The target is an HPt domain-containing protein from leotiomyceta.

Target sequence: MPSDPHEEERSEAGSLGLPDLGDGIDALTFEQILEMDEDEEEREFSKSIVFGFFEQAEQTFTKMDNALKQQQQQTNQIIFVFNRELRDLEELSSLGHFLKGSSATLGLTKVKDSCEKIQHYGQMKDEAGINAESDEDLCLSRIRETLVTVKEEYAEAEKVLRRFFAG

Starting binder sequence: SKEEIERRKKEIREEFFGMEKRYAEKLAALGPGDGEELYNVFEKQRINLYNFAQKLAGFFPWAKAVREAEAQ

The two are predicted to dock like this:
Amino acid sequence: MPSDPHEEERSEAGSLGLPDLGDGIDALTFEQILEMDEDEEEREFSKSIVFGFFEQAEQTFTKMDNALKQQQQQTNQIIFVFNRELRDLEELSSLGHFLKGSSATLGLTKVKDSCEKIQHYGQMKDEAGINAESDEDLCLSRIRETLVTVKEEYAEAEKVLRRFFAG
Amino acid sequence: SKEEIERRKKEIREEFFGMEKRYAEKLAALGPGDGEELYNVFEKQRINLYNFAQKLAGFFPWAKAVREAEAQ
Repeated sequence: MPSDPHEEERSEAGSLGLPDLGDGIDALTFEQILEMDEDEEEREFSKSIVFGFFEQAEQTFTKMDNALKQQQQQTNQIIFVFNRELRDLEELSSLGHFLKGSSATLGLTKVKDSCEKIQHYGQMKDEAGINAESDEDLCLSRIRETLVTVKEEYAEAEKVLRRFFAG
Repeated sequence: SKEEIERRKKEIREEFFGMEKRYAEKLAALGPGDGEELYNVFEKQRINLYNFAQKLAGFFPWAKAVREAEAQ
């Protein structure tokens, strides 16, 4: 049943009628996605958008992994290596920003927050995005650590969401 | 009005399913040896899904504002 927040208050609920989604998924945000479904028994729209997100996230993680692998020294020019690191940081920031937006829309708050950290480190900033960090190797190292974390957060959210749509 | 919200929800669902159908058609048209084209199809779909998520993020506040305006 879609909750009808403007109906008699009787149903929203689950308190919103949702099972416990854990602390990695904001139920109120995710419910907005579920309310888009025409048929709550089938949930064709919400299931399809969530499974599309899984594909997007997996591809994004692969691209981040590949960008981080390109850090191995294989050139004899300091300037060439430095320029490659700047390009990799820009790519990693863009990928983090990309996945952050999709995660936020679905209510995956832990994934969103970790993606934001990647975005900030890729901009050569600290975790909060406030202070500059001029050490590119440190930024890349912090992105590498954060990528491990976000993959774990994603795996937990994926497990919960697959269970939700399995019934 | 509630009718406007439901009309927009229907439009959004139809847009999403149309996007997914075009993606499936592009994948089905590829054959062995189309690796670069496969990569490009995946990349375009990744961008499409991001843009669609942004559309939803704009829709939800708009729908809330419409409901609040009608309640007055």

All structures and outcomes here are computed rather than measured, with each effect judged at the interface of a predicted complex.

## Position 9

What happens when the starting binder takes a swap of K to W at position 9?

Predicted binding is far weaker. In the binder's first helix, K9 hydrogen-bonds to the backbone of target E35 and rests against target M36, whereas the mutant cannot be placed on the target with confidence. A rigid, bulky ring probably cannot mimic lysine's flexible stem and polar tip. The starting design remains the incumbent, the best so far.

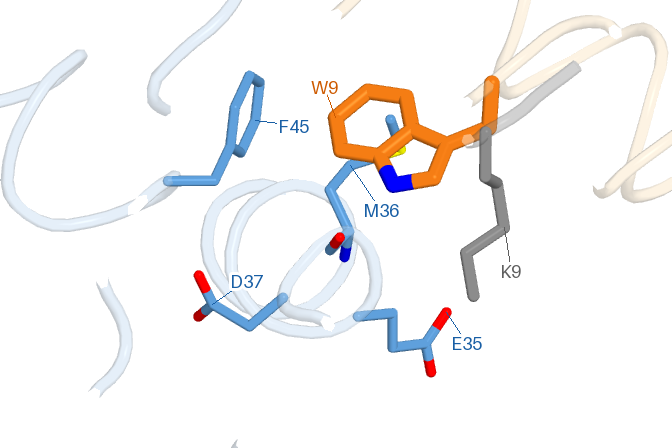
K to W at position 9, overlaid on the earlier pose, with the old side chain gray, the new one orange and target E35, M36, D37 and F45 blue. These views use one predicted model apiece and draw its polar contacts as dashes; a bond that most other predictions lack is treated as absent in the text.

## Position 57

How does A to K at position 57, in the second helix, fare?

Predicted affinity is about the same. Binder A57 only grazes target T105, and lysine finds no lasting partner, so there seems to be little at stake here. The swap is not kept.

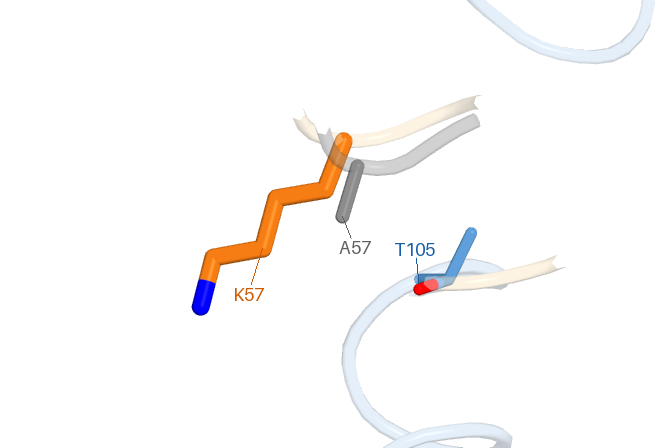
A to K at position 57, beside target T105.

## Position 13

What comes of R to L at position 13, in the first helix?

The mutant is strongly disfavored by the calculation. Binder R13 hydrogen-bonds to the backbone of target M36 and lies against target E38 and F45. With leucine, no reliable binding arrangement emerges, perhaps because its shorter, uncharged side chain cannot donate that bond or complement this acidic stretch. The incumbent keeps R13.

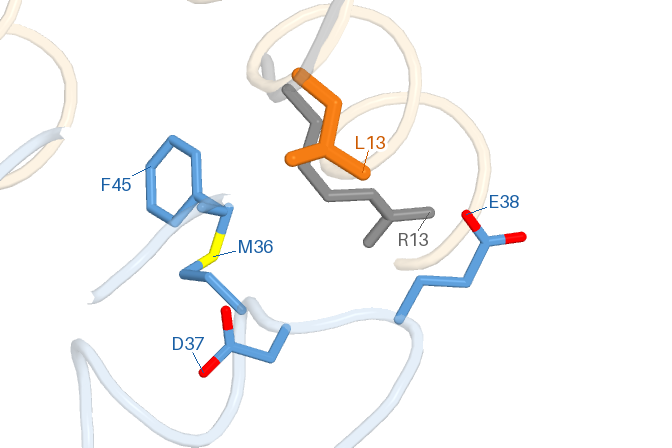
R to L at position 13, overlaid on the earlier pose, with target M36, D37, E38 and F45.

## Position 17

What does F to L at position 17, one helical turn along, do?

The mutant is predicted to bind far more weakly. Binder F17 presses against target E44 and F45, and with leucine the binder's placement becomes uncertain. Both side chains are hydrophobic, which suggests that the ring's reach or flat face matters beside target F45. F17 stays.

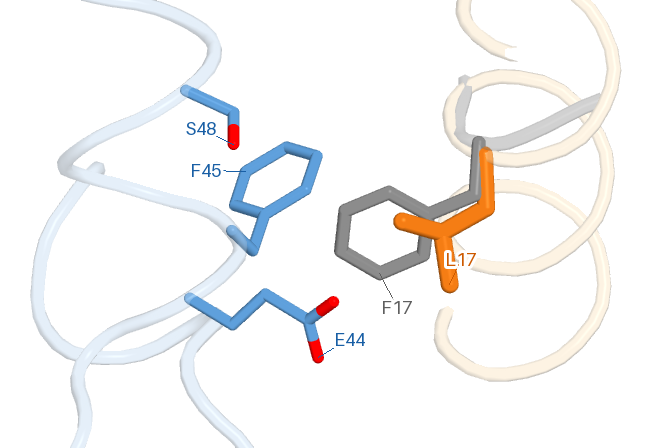
F to L at position 17, overlaid on the earlier pose, with target E44, F45 and S48.

## Position 43

How does the second helix respond to E to R at position 43?

Predicted affinity is much lower. Binder E43 forms a salt bridge with target K63, while the mutant yields no trustworthy complex. The likely cause is that arginine replaces an attraction with two positive charges facing each other. The incumbent stands.

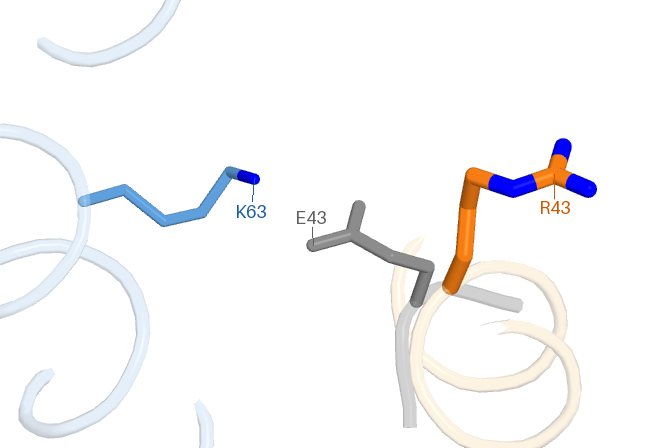
E to R at position 43, overlaid on the earlier pose, with target K63.

## Position 53

What is the effect of A to T at position 53, in the second helix?

The mutant is predicted to bind more tightly. Binder A53 sits against target T105 and makes a backbone hydrogen bond with it. Threonine preserves both contacts and adds a hydrogen bond to target S102, so a small hydroxyl-bearing side chain appears well matched to this polar spot. This mutant becomes the incumbent, and T53 is carried forward.

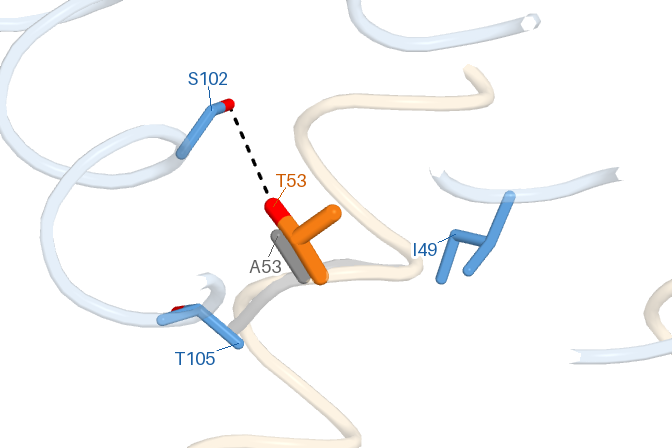
A to T at position 53, with target I49, S102 and T105.

## Position 60

With T53 in place, how does F to Y at position 60 compare?

Predicted binding is weaker. From the second helix, binder F60 nestles against target Q32, I33 and M36. Tyrosine retains these neighbors and hydrogen-bonds to the backbone of Q32 and I33, while binder L56 gains contact with target M36.

Elsewhere, however, binder Y23 loses its hydrogen bond and packing with target E55, and binder F52 leaves target F45. Accommodating the hydroxyl may shift the binder enough to cost more than the new bonds repay. F60 is retained.

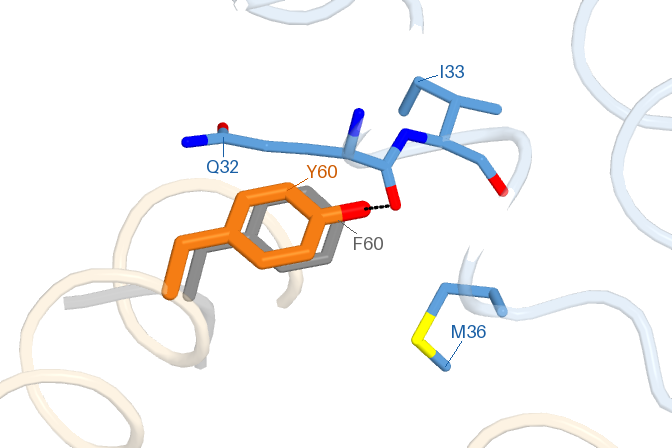
F to Y at position 60, with target Q32, I33 and M36.

## Positions 9, 39 and 52

What if one mutant combines K to Y at position 9, Y to F at position 39 and F to I at position 52?

The combination is computed to be highly unfavorable. In the incumbent, K9 engages target E35 and M36, Y39 hydrogen-bonds to target K63, and F52 lies against target F45 and I49. The mutant has no dependable docking position. An aromatic ring may again be a poor substitute for K9, but the missing hydroxyl at 39 or ring at 52 could matter as much. None of the swaps is kept.

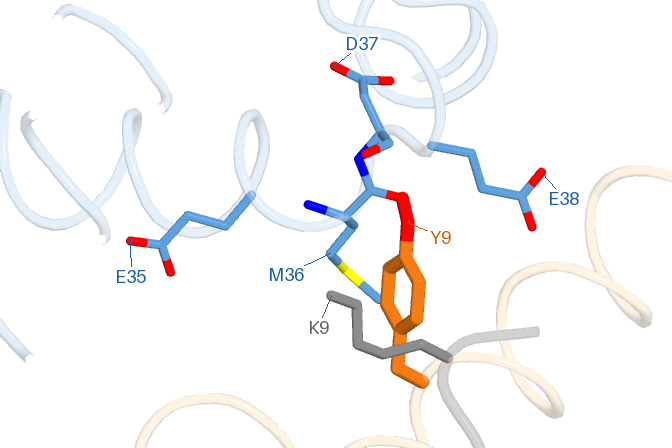
K to Y at position 9, with target E35, M36, D37 and E38.

## Position 16

Where does F to E at position 16, in the first helix, leave the design?

Its predicted affinity is far lower. Binder F16 covers target F45, S48 and I49, and with glutamate the prediction cannot settle on a bound arrangement. Burying a charge against this largely nonpolar patch is probably costly, as is giving up the ring. The incumbent is unchanged.

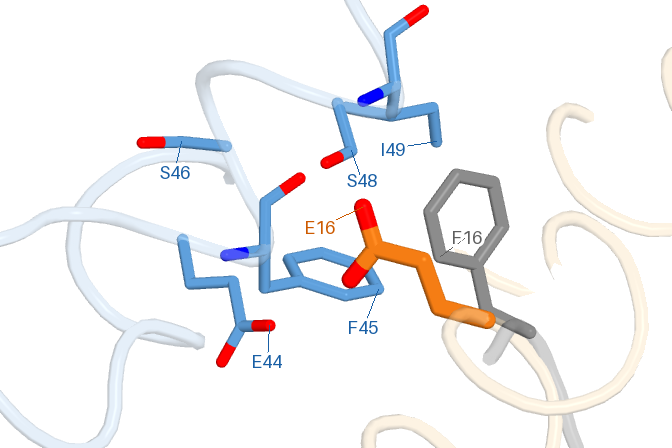
F to E at position 16, overlaid on the earlier pose, with target E44, F45, S46, S48 and I49.

## Positions 13, 50 and 64

How do R to E at position 13, Y to I at position 50 and K to N at position 64 fare together?

The calculation strongly disfavors them. Beforehand, binder R13 meets target M36, E38 and F45, binder Y50 leans on target F98, and binder K64 has no regular partner. The mutant's position is too uncertain to assign contacts. Losing R13 is a plausible cause, given the earlier leucine mutant and the negative charge of target E38, but the three effects cannot be separated. All three swaps are dropped.

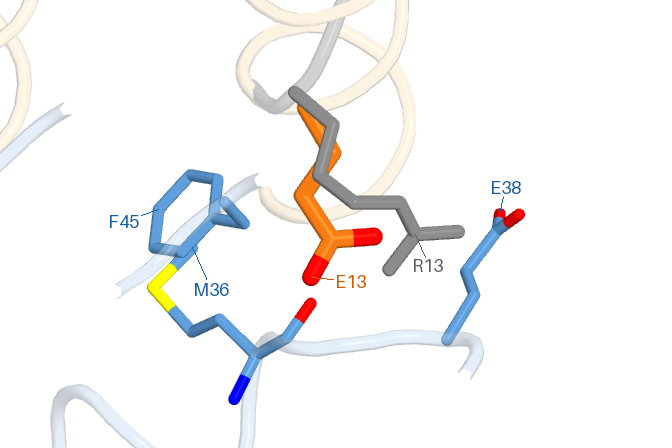
R to E at position 13, with target M36, E38 and F45.

## Position 23

What follows from Y to L at position 23, in the first helix?

The mutant is predicted to bind more weakly. Binder Y23 both touches and hydrogen-bonds to target E55, whereas leucine makes no consistent contact, presumably for want of reach and a hydroxyl. A new contact between binder R46 and target Q59 apparently does not compensate. Y23 stays.

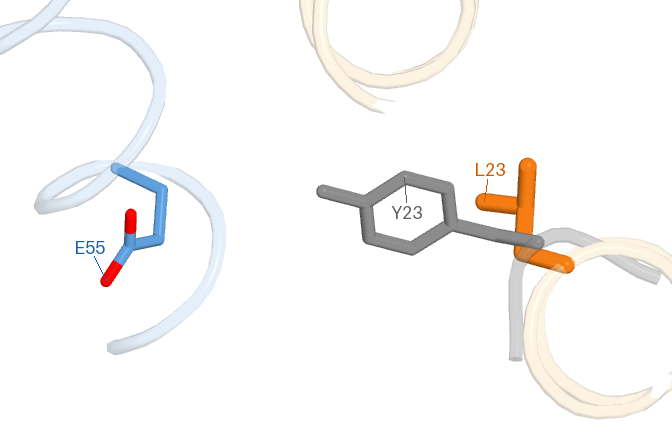
Y to L at position 23, with target E55.

## Position 49

How does L to F at position 49, in the second helix, turn out?

Predicted binding is much stronger. In the incumbent, L49 rests on target G52, while phenylalanine spans target I49, G52, F53 and Q56. Glycine has no side chain, so it probably leaves a hollow on the target helix that a broad ring fills better.

Nearby, binder R46 trades target Q56 for L95, binder Y50 gains a hydrogen bond to target H97, and binder L56 reaches target I33. The new incumbent carries F49 along with T53.

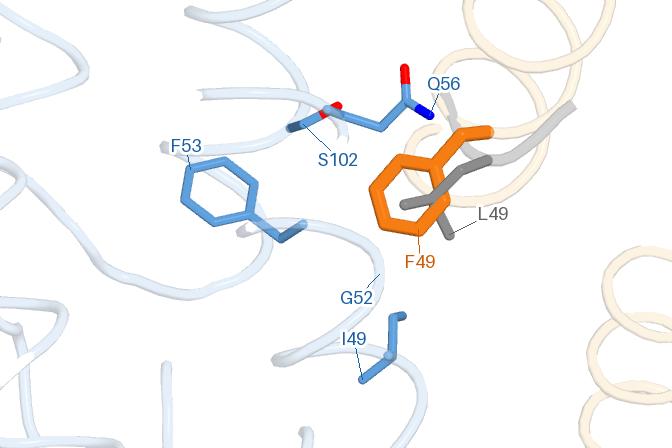
L to F at binder position 49, with target I49, G52, F53, Q56 and S102.

## Positions 12, 26 and 42

What is the joint effect of I to L at position 12, K to A at position 26 and F to Y at position 42?

Predicted affinity is higher. The swapped residues' own contacts do not explain why: before and after, position 12 touches target M36, position 42 touches target Q59, and position 26 has no stable partner. Elsewhere, binder R13 gains packing against target M36 and binder I47 against target F98, while binder L56 loses target I33. The helices may sit a little better, though no single swap can take the credit. All three enter the incumbent.

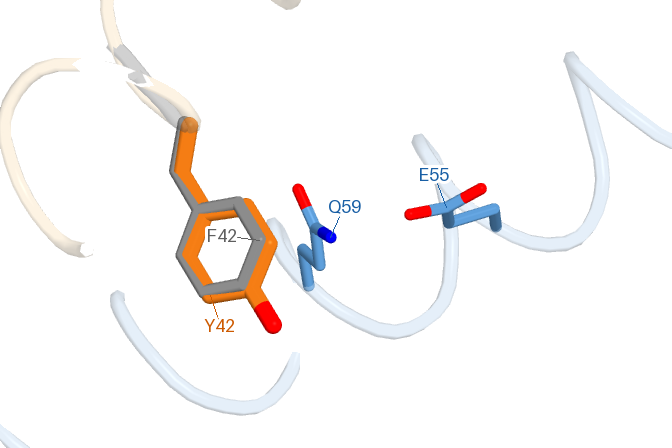
F to Y at position 42, with target E55 and Q59.

## Position 54

What does Q to S at position 54, in the second helix, bring?

The swap is computed to be roughly neutral. Binder Q54 merely brushes target G101 and T105, and the shorter serine holds no contact, so those marginal touches seem to contribute little. The incumbent keeps Q54.

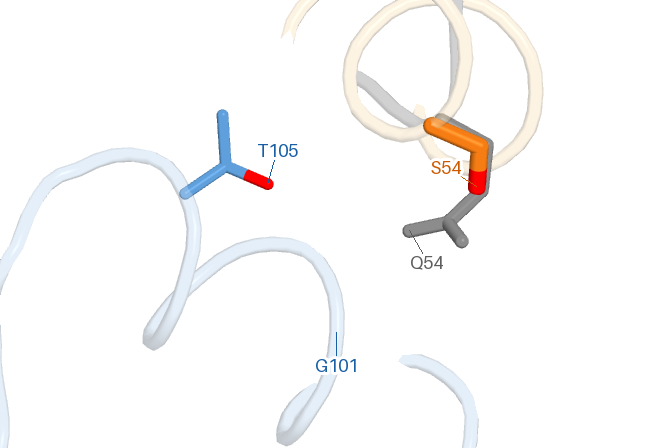
Q to S at position 54, with target G101 and T105.

## Position 35

How does G to L at position 35, early in the second helix, compare with the incumbent?

Predicted binding is essentially unchanged. Neither residue engages the target in a sustained way. Binder I47 loses its packing against target F98, as does binder Y50 against target H97, without an evident cost. The swap is not carried forward.

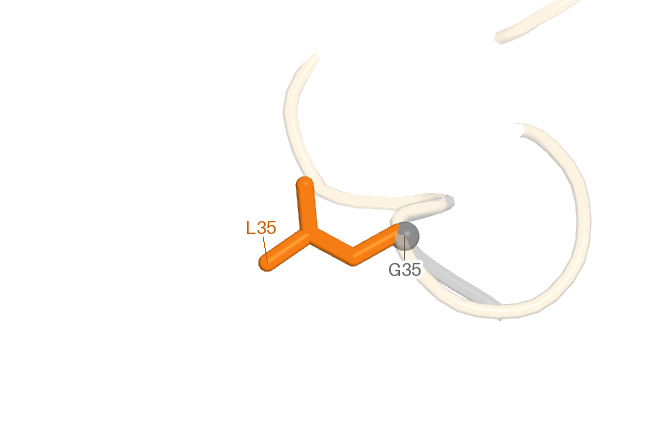
G to L at position 35, with no target residue near enough to be drawn.

## Position 46

What happens with R to K at position 46, in the second helix?

Predicted affinity stays about level. Binder R46 lies against target L95, and lysine meets target F98 instead. Both put a positive charge near target K63, so the swap appears to exchange similar contacts while leaving any repulsion in place. R46 remains.

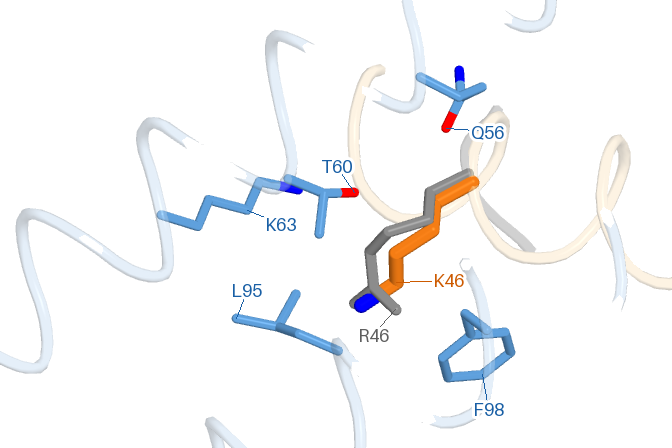
R to K at position 46, with target Q56, T60, K63, L95 and F98.

## The resulting design

Which design comes out ahead overall?

It is the incumbent carrying I to L at position 12, K to A at position 26, F to Y at position 42, L to F at position 49 and A to T at position 53. It is predicted to bind far more tightly than the start, and its interface is modelled with confidence.

Final binder sequence: SKEEIERRKKELREEFFGMEKRYAEALAALGPGDGEELYNVYEKQRINFYNFTQKLAGFFPWAKAVREAEAQ

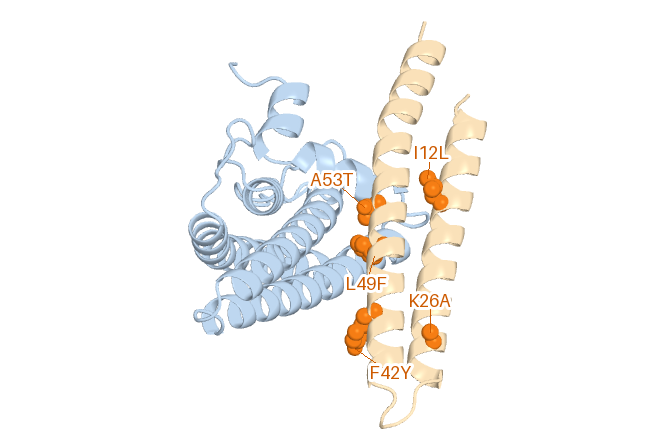
The whole final complex, with the target pale blue, the binder pale orange and the side chains that differ from the start as orange spheres.

## The target's preferences

What does this target want from a binder?

The predictions favor an aromatic center, with binder F16, F17 and F52 gathered around target F45, and binder F49 covering target G52 and its neighbors. Binder L12, L56, F59 and F60 extend the hydrophobic surface around target M36.

Around that center, they favor matched polar side chains. Long, positive K9 and R13 on the binder reach the backbone of target E35 and M36, binder Y23 hydrogen-bonds to target E55, and acidic E43 pairs with target K63. A small threonine at binder position 53 suits target S102 and T105. Binder Y50 meets target H97 and F98, though no mutant tests it alone.

The calculation disfavors a bulky ring at binder position 9, leucine at 13, 17 or 23, a negative charge at 16 and a positive one at 43. It also prefers phenylalanine to tyrosine at 60, despite tyrosine's extra hydrogen bonds. The swaps tried at 35, 46, 54 and 57 make little predicted difference.